Q: The target is a Cytophagales response regulator with CheY-like receiver, AAA-type ATPase and DNA-binding domains. The sequence, possibly just one domain, is: MRKRVLIVEDDYFVRTLLNFLLKEQFEVVTVENGHKGLIWMDKGNLPDLILSDIDMPQLDGFDLLNHLKRSGYYRDIPVIMLTGFDDSATKDRCMTAGAAGCLTKPFNPPDLLKAINLVIDNHKQSVADA

The starting nanobody, numbered sequentially along its chain, is: QVKLEESGGGLVQAGGSLRLSCAASGRGLENYLTGWFRQTPGKERELVAAIIGWGGTAHYADSVKGRFTISRDNAKSTVYLQMNSLKPEDTAVYYCAAVDWRTNKTYWGPGTQVTVSS

Structure prediction before any mutation:
Amino acid sequence: MRKRVLIVEDDYFVRTLLNFLLKEQFEVVTVENGHKGLIWMDKGNLPDLILSDIDMPQLDGFDLLNHLKRSGYYRDIPVIMLTGFDDSATKDRCMTAGAAGCLTKPFNPPDLLKAINLVIDNHKQSVADA
Amino acid sequence: QVKLEESGGGLVQAGGSLRLSCAASGRGLENYLTGWFRQTPGKERELVAAIIGWGGTAHYADSVKGRFTISRDNAKSTVYLQMNSLKPEDTAVYYCAAVDWRTNKTYWGPGTQVTVSS
């Protein structure tokens, strides 16, 4: 059964590239911002992982993450954040907010795929043990 | 700011070659996601090839893999698309694009027409 990844990314080039890189291994859904991601989920769709850019208009990646973690319905969906800032403060903020991972752009495609698989496998293990 | 301008398009017979150039002005491209898209009327722009960044790997659409090569000359702030073994289905407007990873801002060129005749 293919795992579903929701990509939240406002830039068309980056969104298209991410879809291209992930579609071989995953069922990929893309949305342009956090608000559209929430709408998609509110229609009864649940991803196995959310890959979200941080800097987006309207509802940025931290706004989205905070919203998900306050929801009893969505709090267990793992979120990997993508950031253009390679600094410890940003990475600490991601982890404190409850992200499952924080990756710096530009990303290495094999490392991105490995991180996604690792987070999904660890989440599956945690749910099975509960 | 970055301004992109494509050149090298035109009419070519099937089996022929073209080299597209995309010159950037304003800033160098070494910290950008750079690539080429193409578009036929009535369709969305499709990704052809991309270079993800500094030391980054080139990525190609399946339809052009083995025939097209993307490269970047950082000293000249120029991205190239070498297109070999051209087919009529490669006919499209080709757009250069660059994304500033820090600001997540995309810059697009105005496009250059490539027409491959049989």

A: The structures and outcomes that follow are all computed predictions, plausible but untested by experiment.

Q: What does I52→F do in the first round?

A: Predicted binding is reduced. In the binder's CDR2, I52 rests against the target's L17 and P109. Phenylalanine keeps both and reaches F107, but the binder's framework residues F37 and W108 lose their packing on target T16 and Y12, respectively. The larger ring may nudge the whole nanobody out of position.

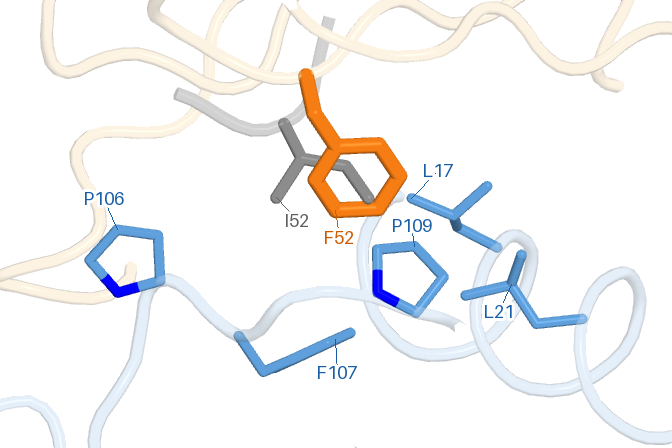
I52→F near target L17, F107 and P109, with the old side chain in gray, the new one in orange and target residues in blue. Here and below, any dashes link polar atoms that lie close in one sampled model; the discussion ignores those that don't recur across predictions.

Q: What about T34→S?

A: This leaves predicted binding essentially unchanged. Threonine and serine at this CDR1 position both only graze the target's F13, so the missing methyl group seems to matter little. The starting nanobody remains the best design so far.

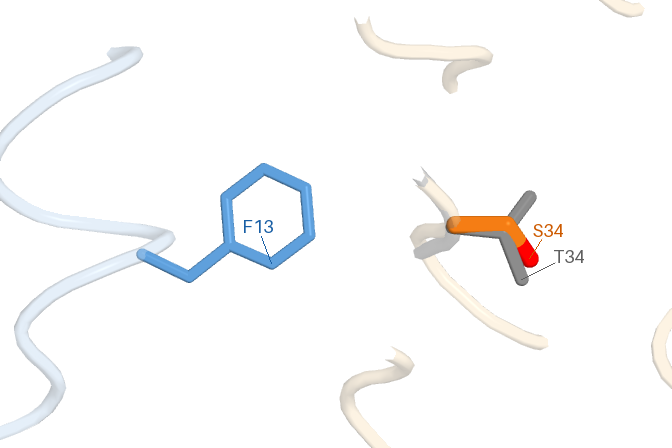
T34→S beside target F13.

Q: How does T106→H fare?

A: Predicted binding is sharply reduced. The binder's T106, in CDR3, hydrogen-bonds to target D11, and histidine does too. However, nearby binder N104 loses its hydrogen bonds to target E9 and D10, and binder F37 comes off target T16. The ring probably needs more room than threonine, so it keeps its own bond at the expense of others.

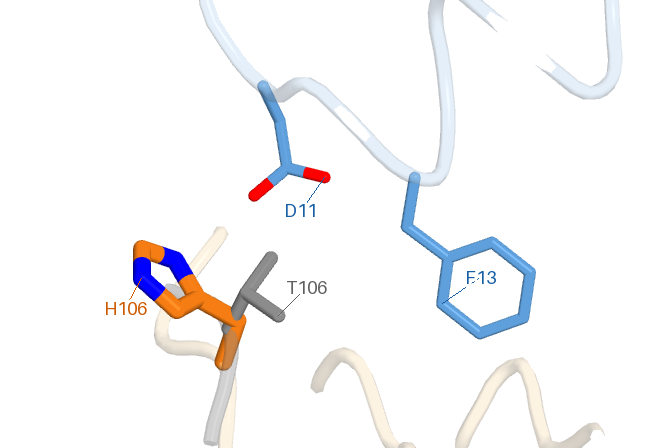
T106→H with target D11 and F13.

Q: And T34→N + W101→Y?

A: The pair brings a large reduction in predicted binding. The binder's W101, in CDR3, lies across target K105, P106 and F107, and the smaller tyrosine no longer reaches F107. N34 skims target F13 as threonine did, while binder A50 gains packing on target L17. The reduced aromatic coverage is a plausible cause, though the edits are not separated.

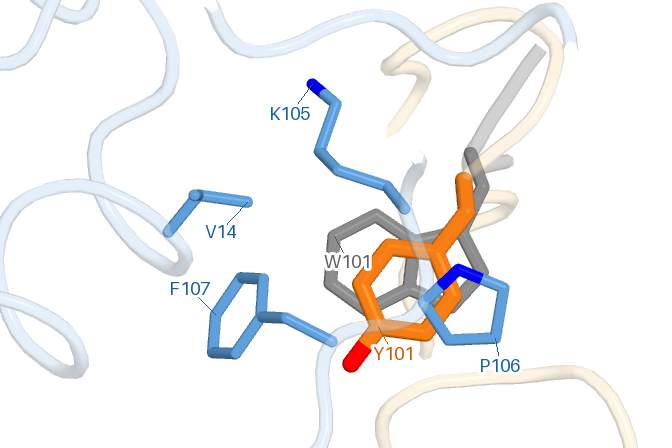
W101→Y against target K105, P106 and F107.

Q: What happens with L33→F + H59→D?

A: Predicted binding is much reduced. In CDR1, the binder's L33 fits against F13, V14 and L17, a hydrophobic patch on a target helix. Phenylalanine keeps F13 but trades the others for P106, and binder A50 loses F13. In CDR2, H59 packs on target L21 and P109, whereas the short, charged aspartate hardly reaches L21. Either loss of packing could be responsible.

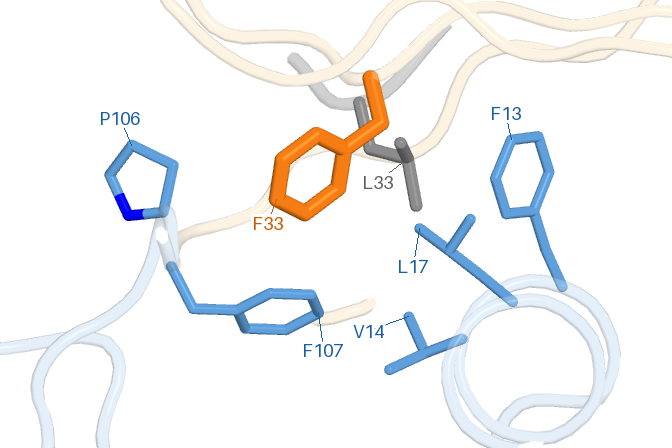
L33→F among target F13, V14, L17 and P106.

Q: Where does V99→I + T106→V lead?

A: To greatly reduced predicted binding, with no reliable placement of the nanobody. In the best design so far, V99 of CDR3 packs on target F13 and V14. Isoleucine might crowd them, and valine at 106 lacks the hydroxyl that bonds to target D11, but neither explanation can be checked without a dependable complex.

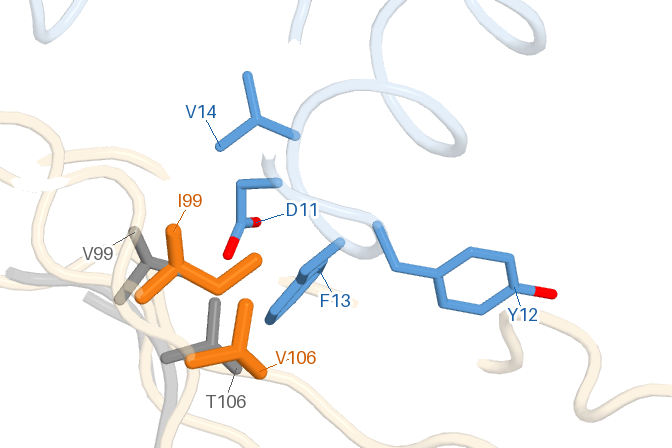
V99→I + T106→V laid onto the earlier design's pose, with target D11, F13 and V14.

Q: What is the result of I52→T + N104→A?

A: Here predicted binding is strongly reduced. The amide of the binder's N104, in CDR3, hydrogen-bonds to a charged cluster of target E9, D10, D53 and K105. Alanine has no polar side chain and makes no lasting contact. Meanwhile the smaller, more polar T52 only brushes target L17 and P109. Polar and hydrophobic contacts go together, so their shares of the loss are unknown.

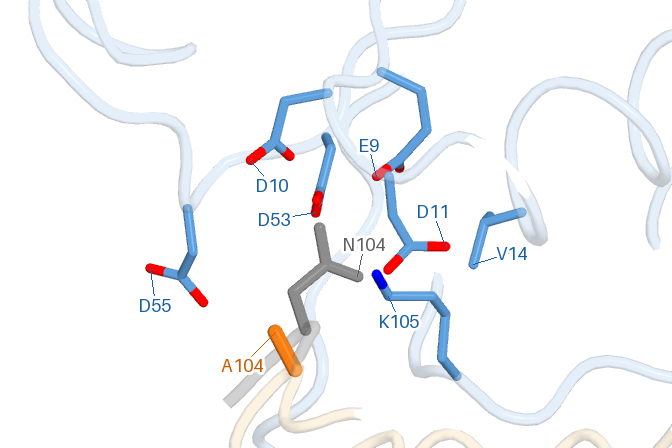
N104→A facing target E9, D10, D53 and K105.

Q: What does G35→V do on its own?

A: Predicted binding is heavily reduced, and the position of the nanobody becomes uncertain. The binder's G35, in CDR1, makes only slight contact with target F13. Because glycine has no side chain, it may leave a space for that ring which valine would fill.

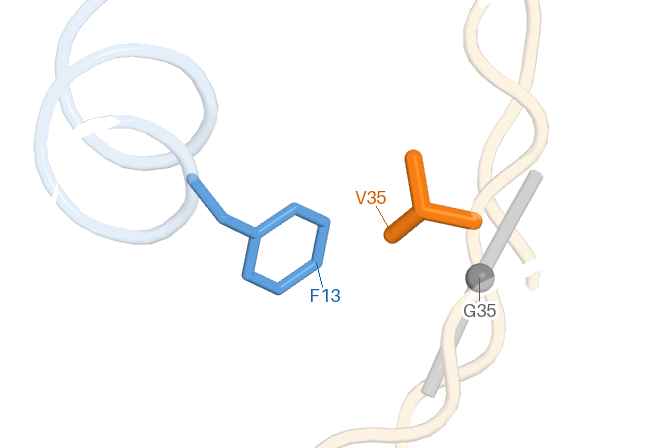
G35→V next to target F13.

Q: And if it is G35→V + I52→M?

A: Again predicted binding is far reduced, and no trustworthy arrangement emerges. G35→V does this by itself, so the round says little about whether flexible methionine could replace the binder's I52 against target L17 and P109.

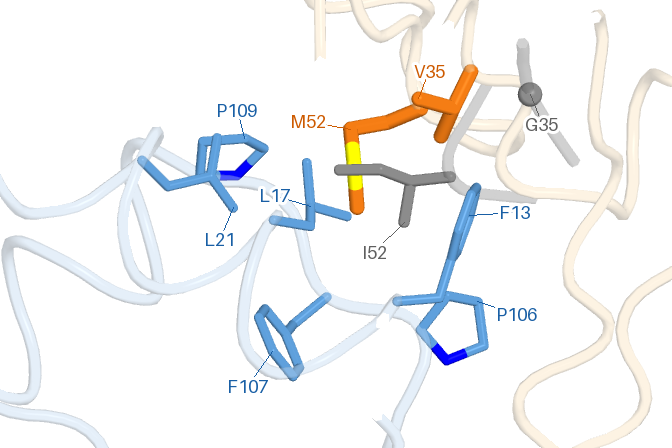
G35→V + I52→M with target F13, L17 and P109.

Q: How about W101→L + N104→D?

A: Together they leave predicted binding markedly reduced. Leucine holds target K105 and P106 but misses F107, as tyrosine did, and binder H59 slips off target P109. Aspartate at 104 forms a salt bridge with target K105, yet places a negative charge beside target E9 and D53. Repulsion there could outweigh the salt bridge, although the lost packing may also contribute.

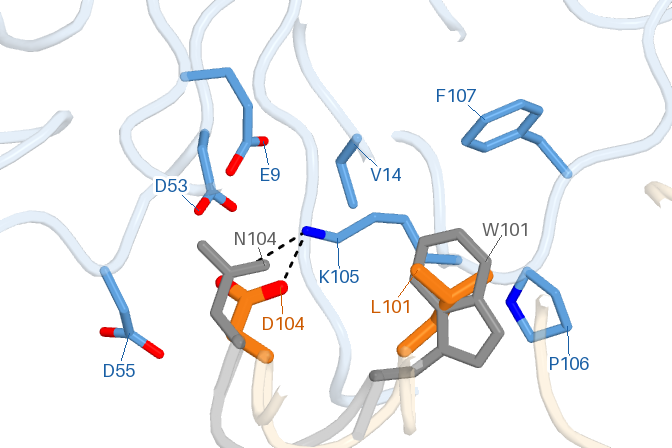
W101→L + N104→D with target E9, D53, K105, P106 and F107.

Q: What comes of N104→R + T106→Q?

A: Predicted binding is reduced. Arginine forms salt bridges with target E9, D10 and D53, packs on D55 and hydrogen-bonds to its backbone, but it also sits near the positive K105. Glutamine retains the bond to target D11, while binder V99 loses target V14. Charge repulsion or the bulk of either new side chain may cancel the gains. A cluster carrying both charges seems to suit neutral asparagine.

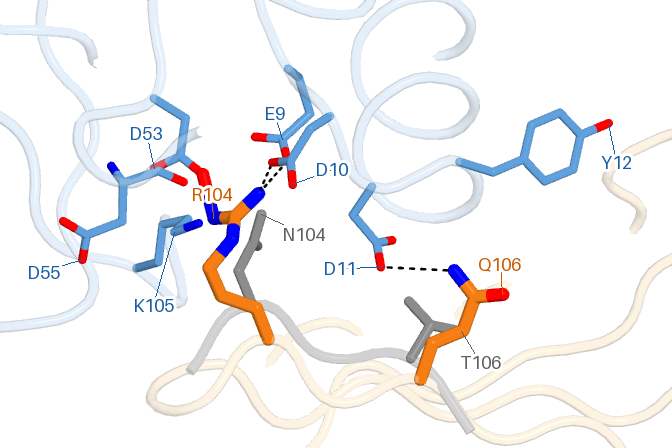
N104→R + T106→Q with target E9, D10, D11, D53, D55 and K105.

Q: What do Y32→W + T34→E do?

A: Predicted binding is improved, and this becomes the best design so far, with both edits carried forward. The contacts do not explain why: position 32 makes no consistent contact with the target before or after, and E34 merely grazes target F13. An effect on the shape of CDR1 is possible, but neither edit can be credited alone.

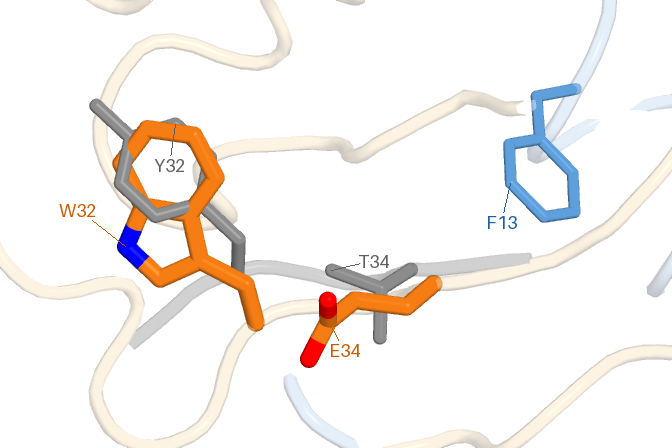
Y32→W + T34→E with target F13.

Q: On that background, how does L33→K + H59→G do?

A: It gives severely reduced predicted binding and no dependable docking. Lysine would bring a charge to the target's hydrophobic F13, V14 and L17. Glycine removes the binder's H59 side chain, which in the best design so far leans on target F20 and L21. Either change could unsettle the complex.

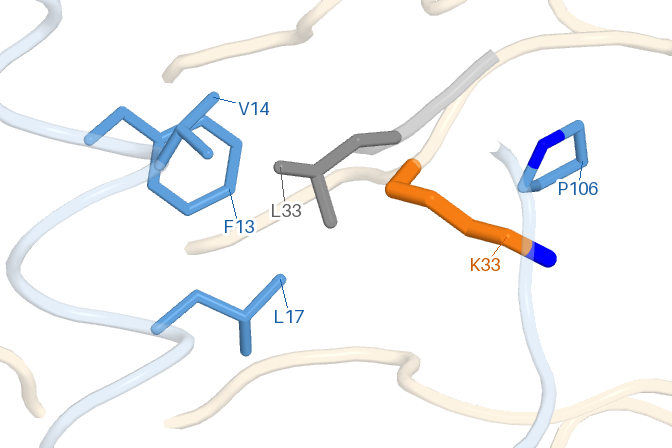
L33→K with target F13, V14 and L17.

Q: And L33→R alone?

A: Predicted binding is drastically reduced, and the nanobody again has no settled placement. This time the edit at 33 is sufficient. The likely reason is that a long, charged side chain cannot reproduce leucine's compact, nonpolar fit against target F13, V14 and L17.

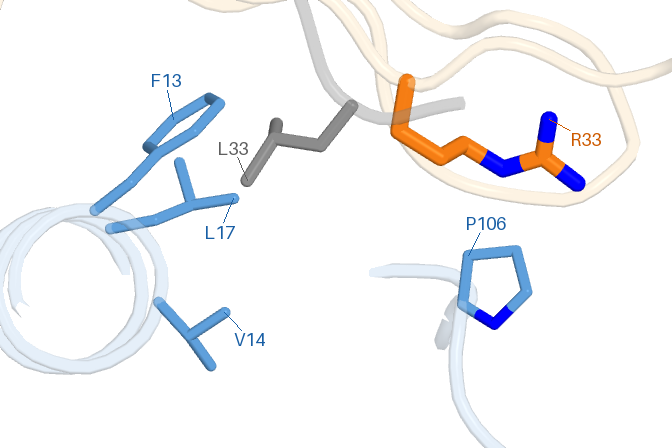
L33→R beside target F13, V14 and L17.

Q: What follows from G35→F + N104→Y?

A: A steep reduction in predicted binding, with no credible bound structure. Phenylalanine adds still more bulk than valine where the binder's G35 borders target F13. Tyrosine puts a large ring in place of the amide that bonds to the target's charged cluster. Both might cause crowding, but their effects cannot be told apart.

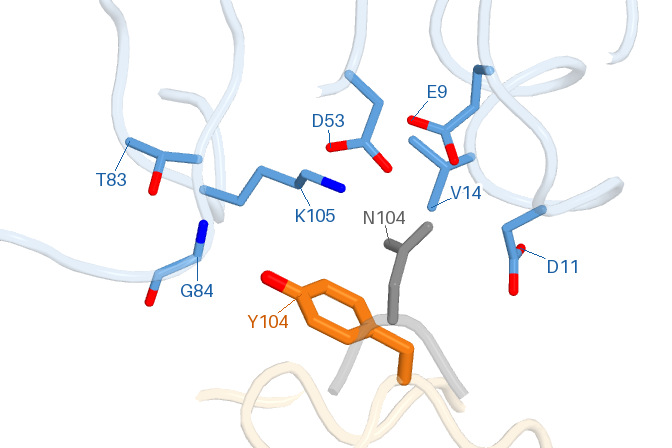
N104→Y with target E9, D53 and K105.

Q: What about T106→S?

A: With serine, predicted binding is improved, so it joins W32 and E34 in the best design so far. The hydrogen bond to target D11 survives, while binder framework residue L47 stops packing on target F13 and T16. Those contacts offer no direct explanation for the gain. Since histidine fares poorly here, as do the pairs containing valine or glutamine, the position may prefer a very small hydrogen-bond donor.

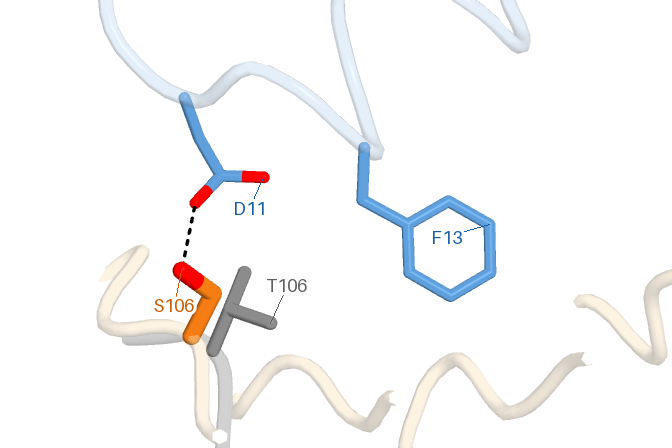
T106→S with target D11 and F13.

Q: How does L33→Y turn out?

A: Predicted binding is substantially reduced. Tyrosine packs on target F13, V14, P106 and F107 and hydrogen-bonds to the F107 backbone. However, it gives up target L17, and the binder's W101 loses target V14 and F107. The ring appears to compete with W101 for the same surface, and like phenylalanine it leaves leucine's place on L17 unfilled.

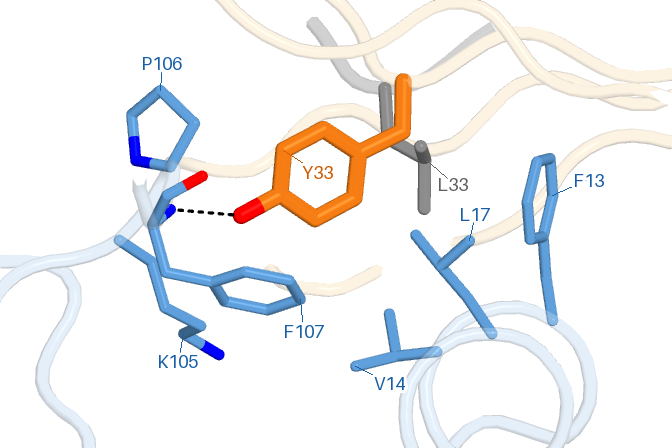
L33→Y with target F13, V14, L17, P106 and F107.

Q: And L33→I + T57→R?

A: These leave predicted binding greatly reduced. Isoleucine keeps target F13 and L17 but loses V14, and binder A50 comes away from F13. Position 57, in CDR2, has no stable target contact as threonine or arginine. Isoleucine's different branching may spoil the fit, though an indirect effect of arginine cannot be excluded.

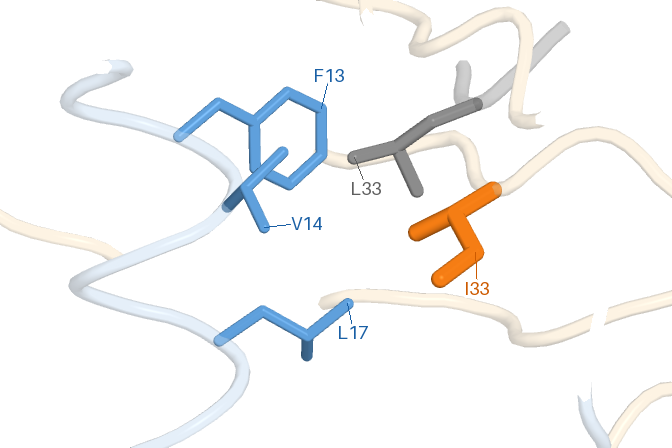
L33→I against target F13, V14 and L17.

Q: Which design is best overall?

A: The one carrying Y32→W + T34→E + T106→S, whose predicted binding is greatly improved over the start and whose modelled interface is confident. Its sequence is: QVKLEESGGGLVQAGGSLRLSCAASGRGLENWLEGWFRQTPGKERELVAAIIGWGGTAHYADSVKGRFTISRDNAKSTVYLQMNSLKPEDTAVYYCAAVDWRTNKSYWGPGTQVTVSS

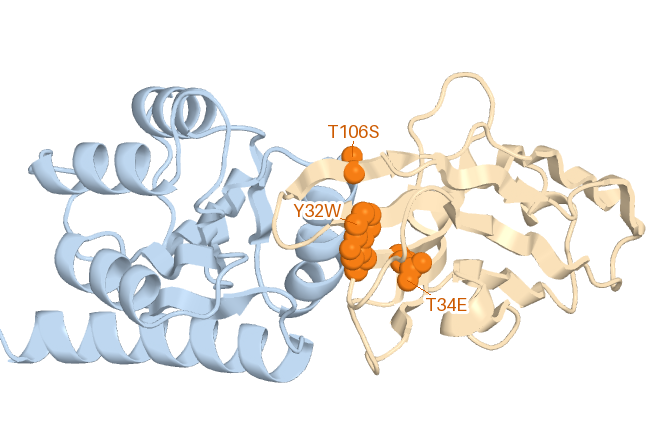
The final complex, with the target in pale blue, the binder in pale orange and the side chains that differ from the start as orange spheres.

Q: What does this target want from a binder?

A: The predictions favor close, nonpolar packing around the target's F13, V14 and L17. The binder supplies it with leucine at 33, supported by F37, L47, A50, I52, A97 and V99, while glycine at 35 seems to leave needed room. The broad ring of binder W101 covers target V14 and K105 through F107, and binder H59 rests on target L21 and P109. In the framework, W108 packs on target Y12 and R45 makes a backbone hydrogen bond with it.

On the polar side, the predictions favor neutral hydrogen bonding: asparagine at binder 104 for target E9, D10, D53 and K105, and a small serine at 106 for target D11. W32 and E34 are favored as a pair, for reasons the contacts do not reveal.

They argue against charges or aromatic rings at binder 33, a bulky side chain at 35, and rings at 52 or 106. Shrinking W101 or H59 and replacing N104 also look unfavorable, though those edits appear only in pairs. Extra contacts from a larger side chain tend not to help predicted binding when they displace those of other binder residues.